A minibinder for a Dyadobacter response regulator receiver domain-containing protein

The target was a response regulator receiver domain-containing protein from Dyadobacter.

Target sequence: MNSDLLPPSARLTESGEFRSKTSGNKEVYLVDDNADYRNLARRIFTEFLPEYKLQVFERGQALYQHLMLVSANTYKGRMPGLILLDLEMPGIDGLNLLKLIRQRLNTKNIPWKTLPVIILTNDTSNDQAVNCYNAGATSVISKPSDLKEQTEMFEVICRYWLGHHMPY

Starting binder sequence: MSEEEKEEKEFEREVEEAKRKGIFNSVPIEEIKDQLPPEKLEEYEKRSEEMIKQYVRIRLWKRRNR

Every structure and outcome described here was computed, and none was measured at the bench.

Step 1 made the binder substitutions Phe24Val and Gln54Tyr, which were predicted to leave binding about the same. In a binder loop, Phe24 had rested against the target's Ile141, Met153 and Val156, whereas the smaller valine only grazed Val140 and Ile141. On the binder's third helix, position 54 traded target Val156 for Arg159 and Tyr160. The added ring may have offset the lost one. The starting binder remained the working design.

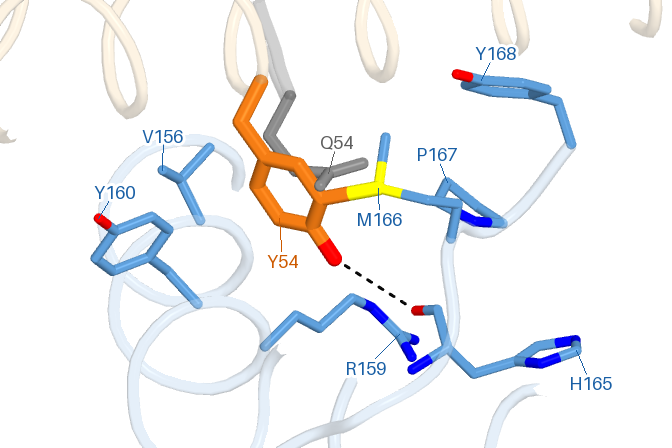
Gln54Tyr near target Val156, Arg159 and Tyr160, with the old side chain gray, the new one orange and target residues blue. Only one of the repeated predictions is pictured each time, with dashes for its possible hydrogen bonds; the text counts only contacts that most of the models share.

Step 2 tried Ile32Leu and Tyr44Phe, and binding probably persisted unchanged. Leu32, on the binder's second helix, kept target Asn126 and Tyr133 but lost Val130. Phe44, on the third helix, lay against target Tyr133 as the tyrosine had, suggesting that this contact did not need the hydroxyl. Neither substitution was kept.

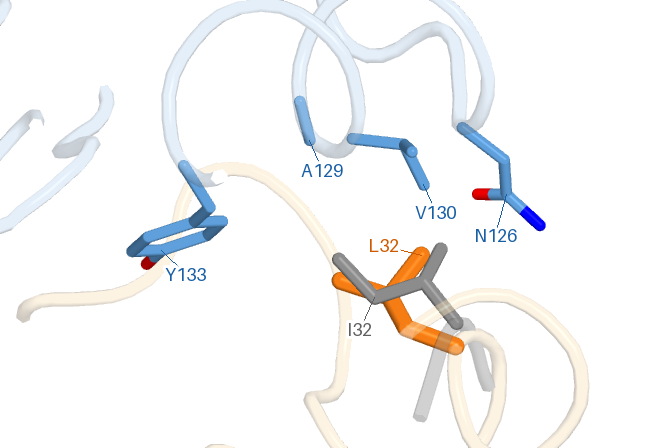
Ile32Leu beside target Asn126, Ala129, Val130 and Tyr133.

In step 3, with Glu7Gln and Arg59Phe in place, the binder plausibly bound about as well as before. Glu7, on its first helix, had only brushed target Met1, and Arg59, on its third, had only brushed Glu152. Neither replacement found a lasting partner, so little seemed to be at stake. The working design stood.

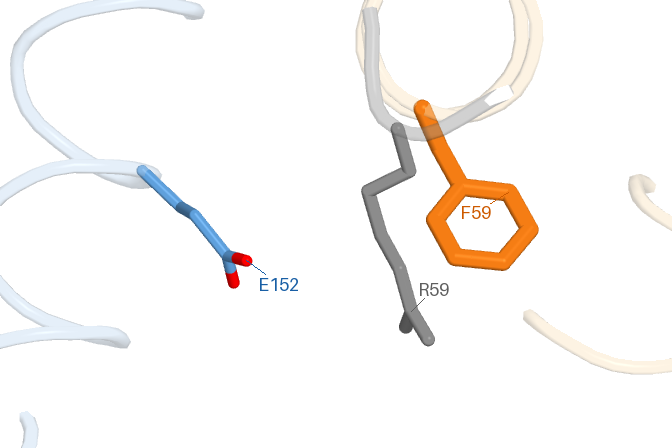
Arg59Phe near target Glu152.

Step 4 swapped Phe24Trp and Arg57Lys into the working design, with little effect on predicted binding. Trp24 covered the same hydrophobic target residues as phenylalanine, Ile141, Met153 and Val156, while Lys57 took over arginine's contact with target Tyr168. Both preserved the character of the side chain, and neither was carried forward.

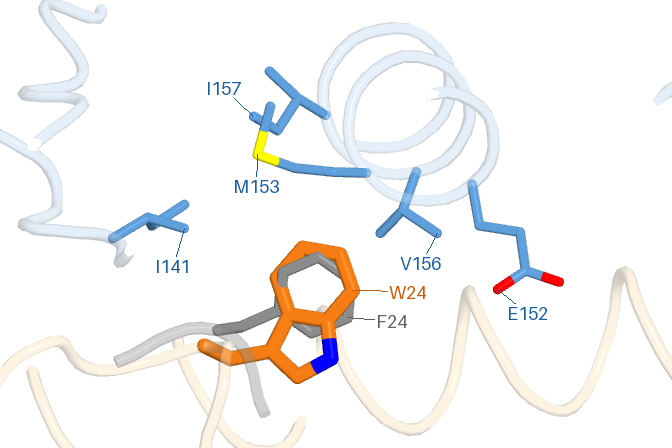
Phe24Trp with target Ile141, Met153 and Val156.

Step 5 introduced Ser26Ala and Arg47Tyr, which were predicted to leave the binder better able to bind. Like serine, Ala26 joined the binder's loop to target Val140 through a hydrogen bond between backbones, and it also reached Ile141. On the third helix, Tyr47 gave up arginine's hydrogen bond to the target's Thr138 backbone but still lay against Thr138 and Trp161. Binder Met51 gained target Ile141 too. Less polar side chains may have suited this largely hydrophobic surface, though the gain could not be assigned to either alone. The variant became the working design.

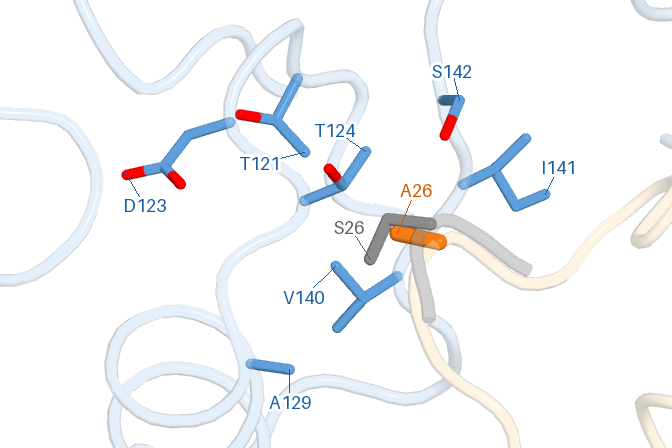
Ser26Ala beside target Val140, Ile141 and Ser142.

For step 6, Glu50Lys with Lys62Leu, binding probably deteriorated sharply. Both sat on the binder's third helix. Glu50 had leaned on target Tyr160, but Lys50 merely skimmed Asp4. Leu62 touched target Glu155 and Arg159 but, being uncharged, could not keep lysine's salt bridge to Glu155. The binder shifted, forming some new contacts while its Val27 and Leu36 left target Asn126 and Tyr133, respectively. Either the charge reversal or the lost bridge could have been responsible. The pair was dropped.

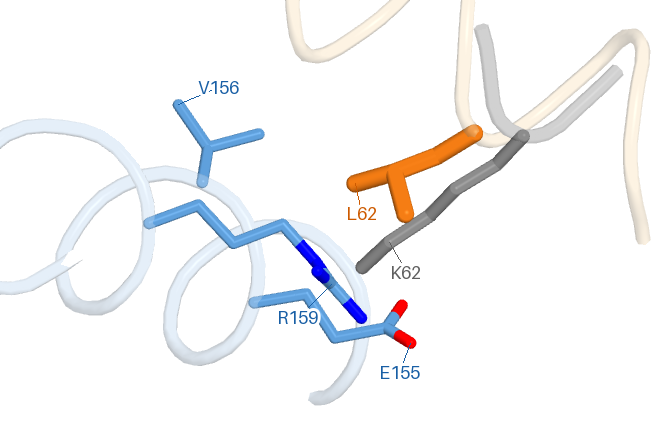
Lys62Leu near target Glu155, Val156 and Arg159, with the old binder laid onto the new pose.

With Leu36Tyr and Met51Leu in step 7, the binder plausibly bound far worse. Leu36, in the loop after the second helix, had touched target Val130 and Tyr133, and Met51, on the third helix, had nestled against Ile141, Val156 and Tyr160. The variant could not be placed reliably on the target, so its contacts were unknown. A bulky ring at 36 or a branched chain at 51 might have fitted poorly. Both were discarded.

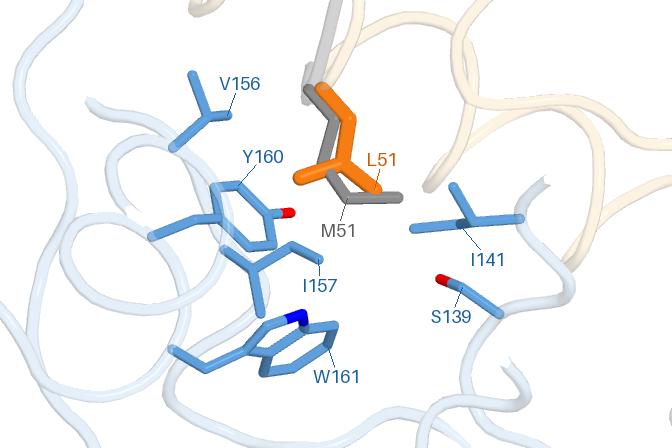
Met51Leu with target Ile141, Val156, Ile157 and Tyr160.

Step 8 brought Leu36Gly and Tyr44Ala into the working design and boosted predicted binding. Gly36 lost target Tyr133 and scarcely reached Val130, while Ala44 still touched Tyr133 without a ring. Binder Pro37 now settled against target Tyr133 and Asn134, suggesting that removing bulk let the loop approach differently. There were apparent costs: binder Lys40 came near the similarly charged target Arg102, and binder Gln35, Met51 and Ile58 lost contacts with Asn134, Ile141 and Val156, respectively. Both substitutions were carried forward.

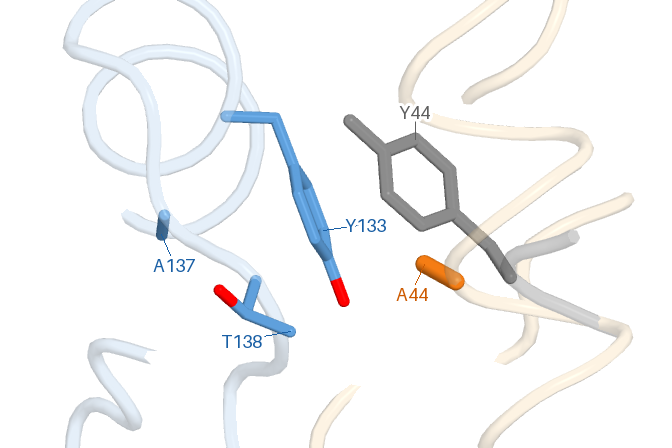
Tyr44Ala beside target Tyr133, Ala137 and Thr138.

Step 9 made Lys40Tyr and Glu50Gln, which were predicted to leave the binder less able to bind. Tyr40, early in the third helix, kept the contact with target Gly136 and removed the positive charge near Arg102. Gln50 rested on target Tyr160 as glutamate had. The contacts did not explain the decline, although this was another variant lacking the negative charge at 50. The working design was retained.

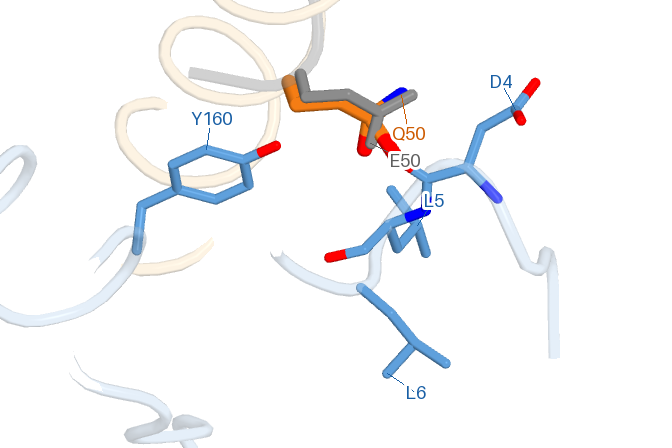
Glu50Gln near target Asp4, Leu5, Leu6 and Tyr160.

For step 10, Met51Val with Ile58Gln, binding probably fell steeply. On the binder's third helix, Met51 had contacted target Val156 and Tyr160, and Ile58 had contacted Pro8 and Glu155. No dependable bound arrangement emerged for the variant. Valine, like leucine earlier, lacked methionine's long, flexible chain, but the polar glutamine at 58 could equally have contributed. Neither was kept.

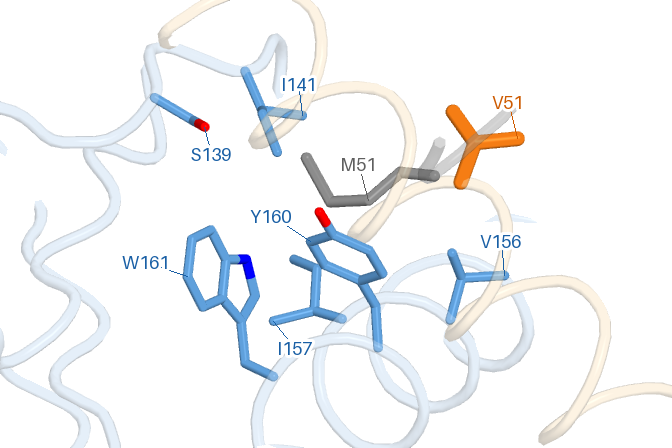
Met51Val near target Ile141, Val156 and Tyr160, with the variant laid onto the earlier design's pose.

With Ala26Ile and Pro37Ser in step 11, the binder plausibly bound much worse. Ile26 lost the backbone hydrogen bond to target Val140 and only grazed Tyr133, Val140 and Ile141. Ser37 formed a hydrogen bond involving the backbone with target Asn134, but lost proline's packing on that residue and Tyr133. The binder moved on the target. Isoleucine may have been too bulky to let its loop meet the target strand, and serine may have loosened the other loop. The pair was set aside.

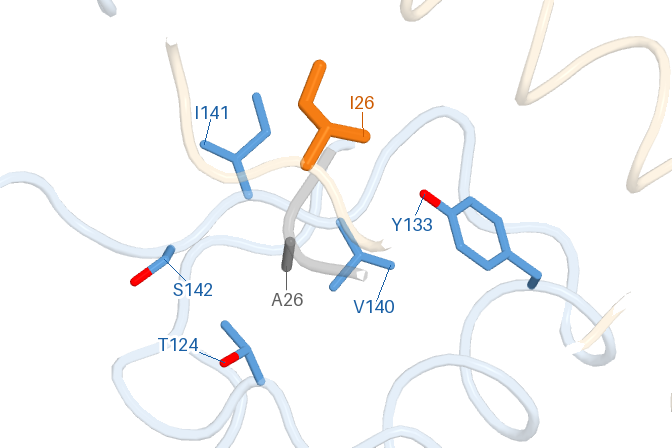
Ala26Ile with target Tyr133, Val140 and Ile141.

Step 12 put Ile23Lys and Lys53Glu into the working design and strengthened predicted binding. Ile23, in the loop beside binder Phe24, had had no stable partner, whereas Lys23 formed a salt bridge with target Glu149. Position 53, on the third helix, made no persistent target contact before or after. The bridge was the more visible explanation, but Glu53 also removed a positive charge from a binder facing an acidic target helix, and the two were not tested apart. This became the working design.

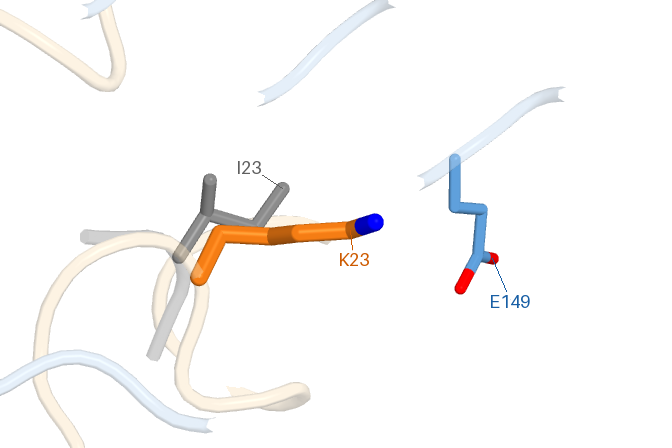
Ile23Lys beside target Glu149.

Step 13 tried Glu31Lys and Ile32Leu, which were predicted to leave binding much as it was. On the binder's second helix, position 31 only brushed target Asn126 with either charge. Leu32 kept target Asn126, Val130 and Tyr133 and added Ala129. As in step 2, leucine seemed an adequate stand-in for isoleucine. The working design was unchanged.

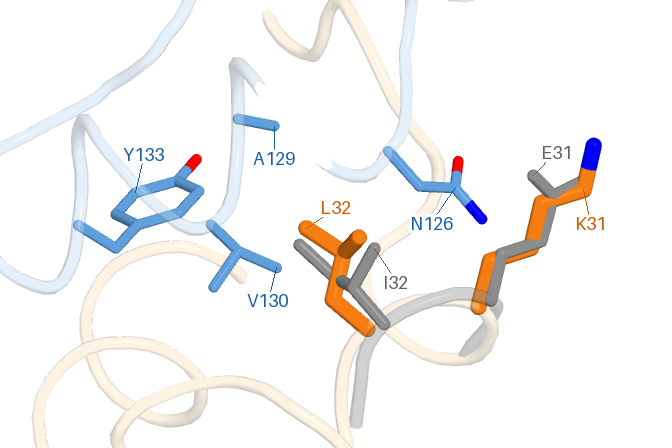
Ile32Leu and Glu31Lys with target Asn126, Ala129, Val130 and Tyr133.

For step 14, Glu43Ala with Arg59Lys, binding probably held steady. Binder position 43, on the third helix, had no regular target contact in either form. Arg59 by now made a salt bridge with target Glu152 while lying near the positive Lys148, and Lys59 did neither. Losing an attraction together with a repulsion may have roughly balanced out. Neither substitution was adopted.

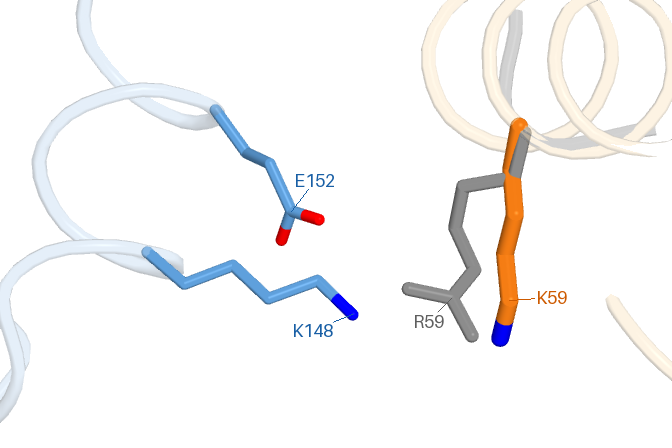
Arg59Lys near target Lys148 and Glu152.

With Gln35Val and Glu50Trp in step 15, the binder plausibly bound far less well. Gln35, at the end of its second helix, had touched target Val130, and Glu50 had both rested on and hydrogen-bonded to target Tyr160. The variant had no trustworthy position on the target. Tryptophan could not accept a hydrogen bond as glutamate could, and valine is a poor helix former, so either might have done harm. Both were dropped.

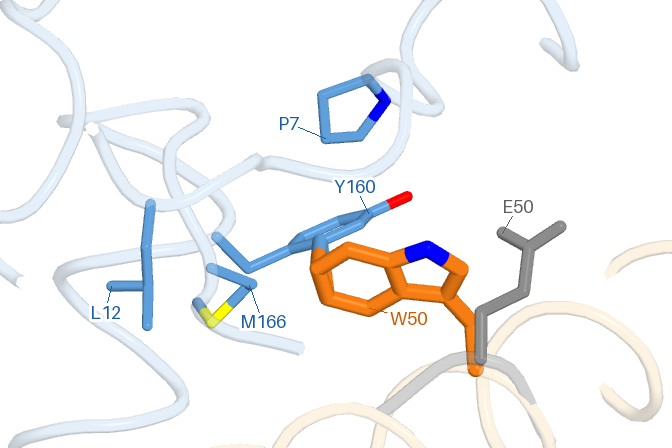
Glu50Trp near target Pro7, Leu12, Tyr160 and Met166.

Step 16 swapped in Leu41Ser and Tyr47His, which greatly impaired predicted binding. Ser41, on the third helix, still touched target Tyr133 but offered less hydrophobic surface than leucine. His47 kept target Tyr160 and Trp161 and added a hydrogen bond to Tyr160, yet lost Thr138. Binder Met51 and Trp61 also left target Ile157 and Pro167, respectively. New contacts elsewhere apparently did not make up for smaller, more polar side chains against the target's aromatic rings. The pair was not kept.

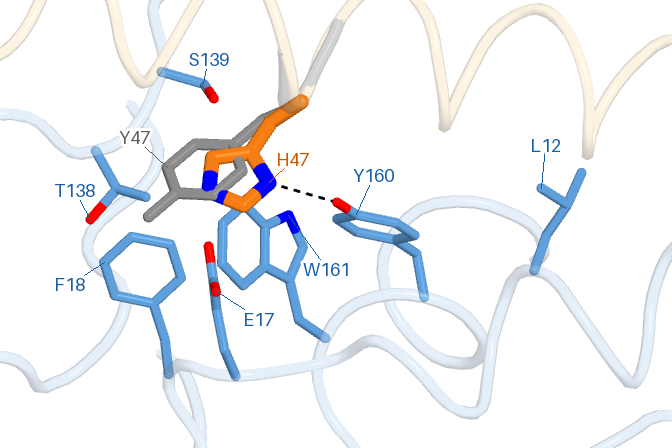
Tyr47His with target Thr138, Tyr160 and Trp161.

Step 17 made Tyr47Phe and Trp61Phe, which were predicted to leave the binder about as able to bind. Phe47 matched tyrosine's contacts with target Thr138, Tyr160 and Trp161, suggesting that the ring mattered more than the hydroxyl. Near the end of the third helix, Phe61 lost tryptophan's contacts with target Pro167 and Tyr168 at little apparent cost. The working design stayed as it was.

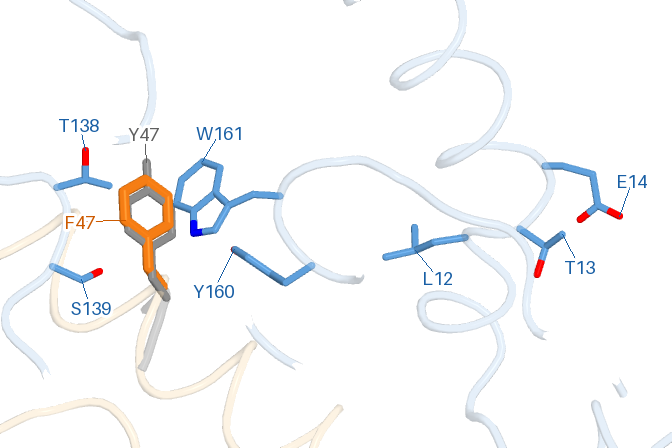
Tyr47Phe with target Thr138, Tyr160 and Trp161.

The best design overall came from step 12 and carried Ile23Lys, Ser26Ala, Leu36Gly, Tyr44Ala, Arg47Tyr and Lys53Glu. It was predicted to bind far better than the starting binder, with a confidently modelled interface.

Final binder sequence: MSEEEKEEKEFEREVEEAKRKGKFNAVPIEEIKDQGPPEKLEEAEKYSEEMIEQYVRIRLWKRRNR

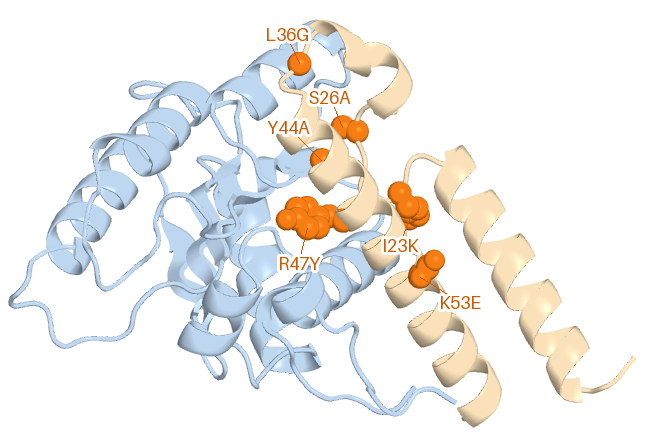
The final complex, with the target pale blue, the binder pale orange and side chains that differ from the start as orange spheres.

Because substitutions came in pairs, the preferences of single positions remained inferences. Along the target's strand and neighboring helix, the predictions favored a small binder residue at 26, allowing the backbone hydrogen bond to Val140, and a hydrophobic one at 24 facing Ile141, Met153 and Val156. They favored tyrosine or phenylalanine at 47 against target Thr138, Tyr160 and Trp161, glutamate at 50 beside Tyr160, and methionine at 51 against Val156, Ile157 and Tyr160. Around target Tyr133, they favored isoleucine or leucine at 32, proline at 37 and leucine at 41, with glycine at 36 and alanine at 44 perhaps making room. Lysines at 23 and 62 suited the target's acidic Glu149 and Glu155, while binder positions 7, 31, 43, 57, 59 and 61 appeared tolerant of the changes tried. The predictions counselled against bulk at 26 or 36, branched replacements for Met51, smaller polar residues at 41 and 47, and giving up Glu50, Ile58 or Lys62.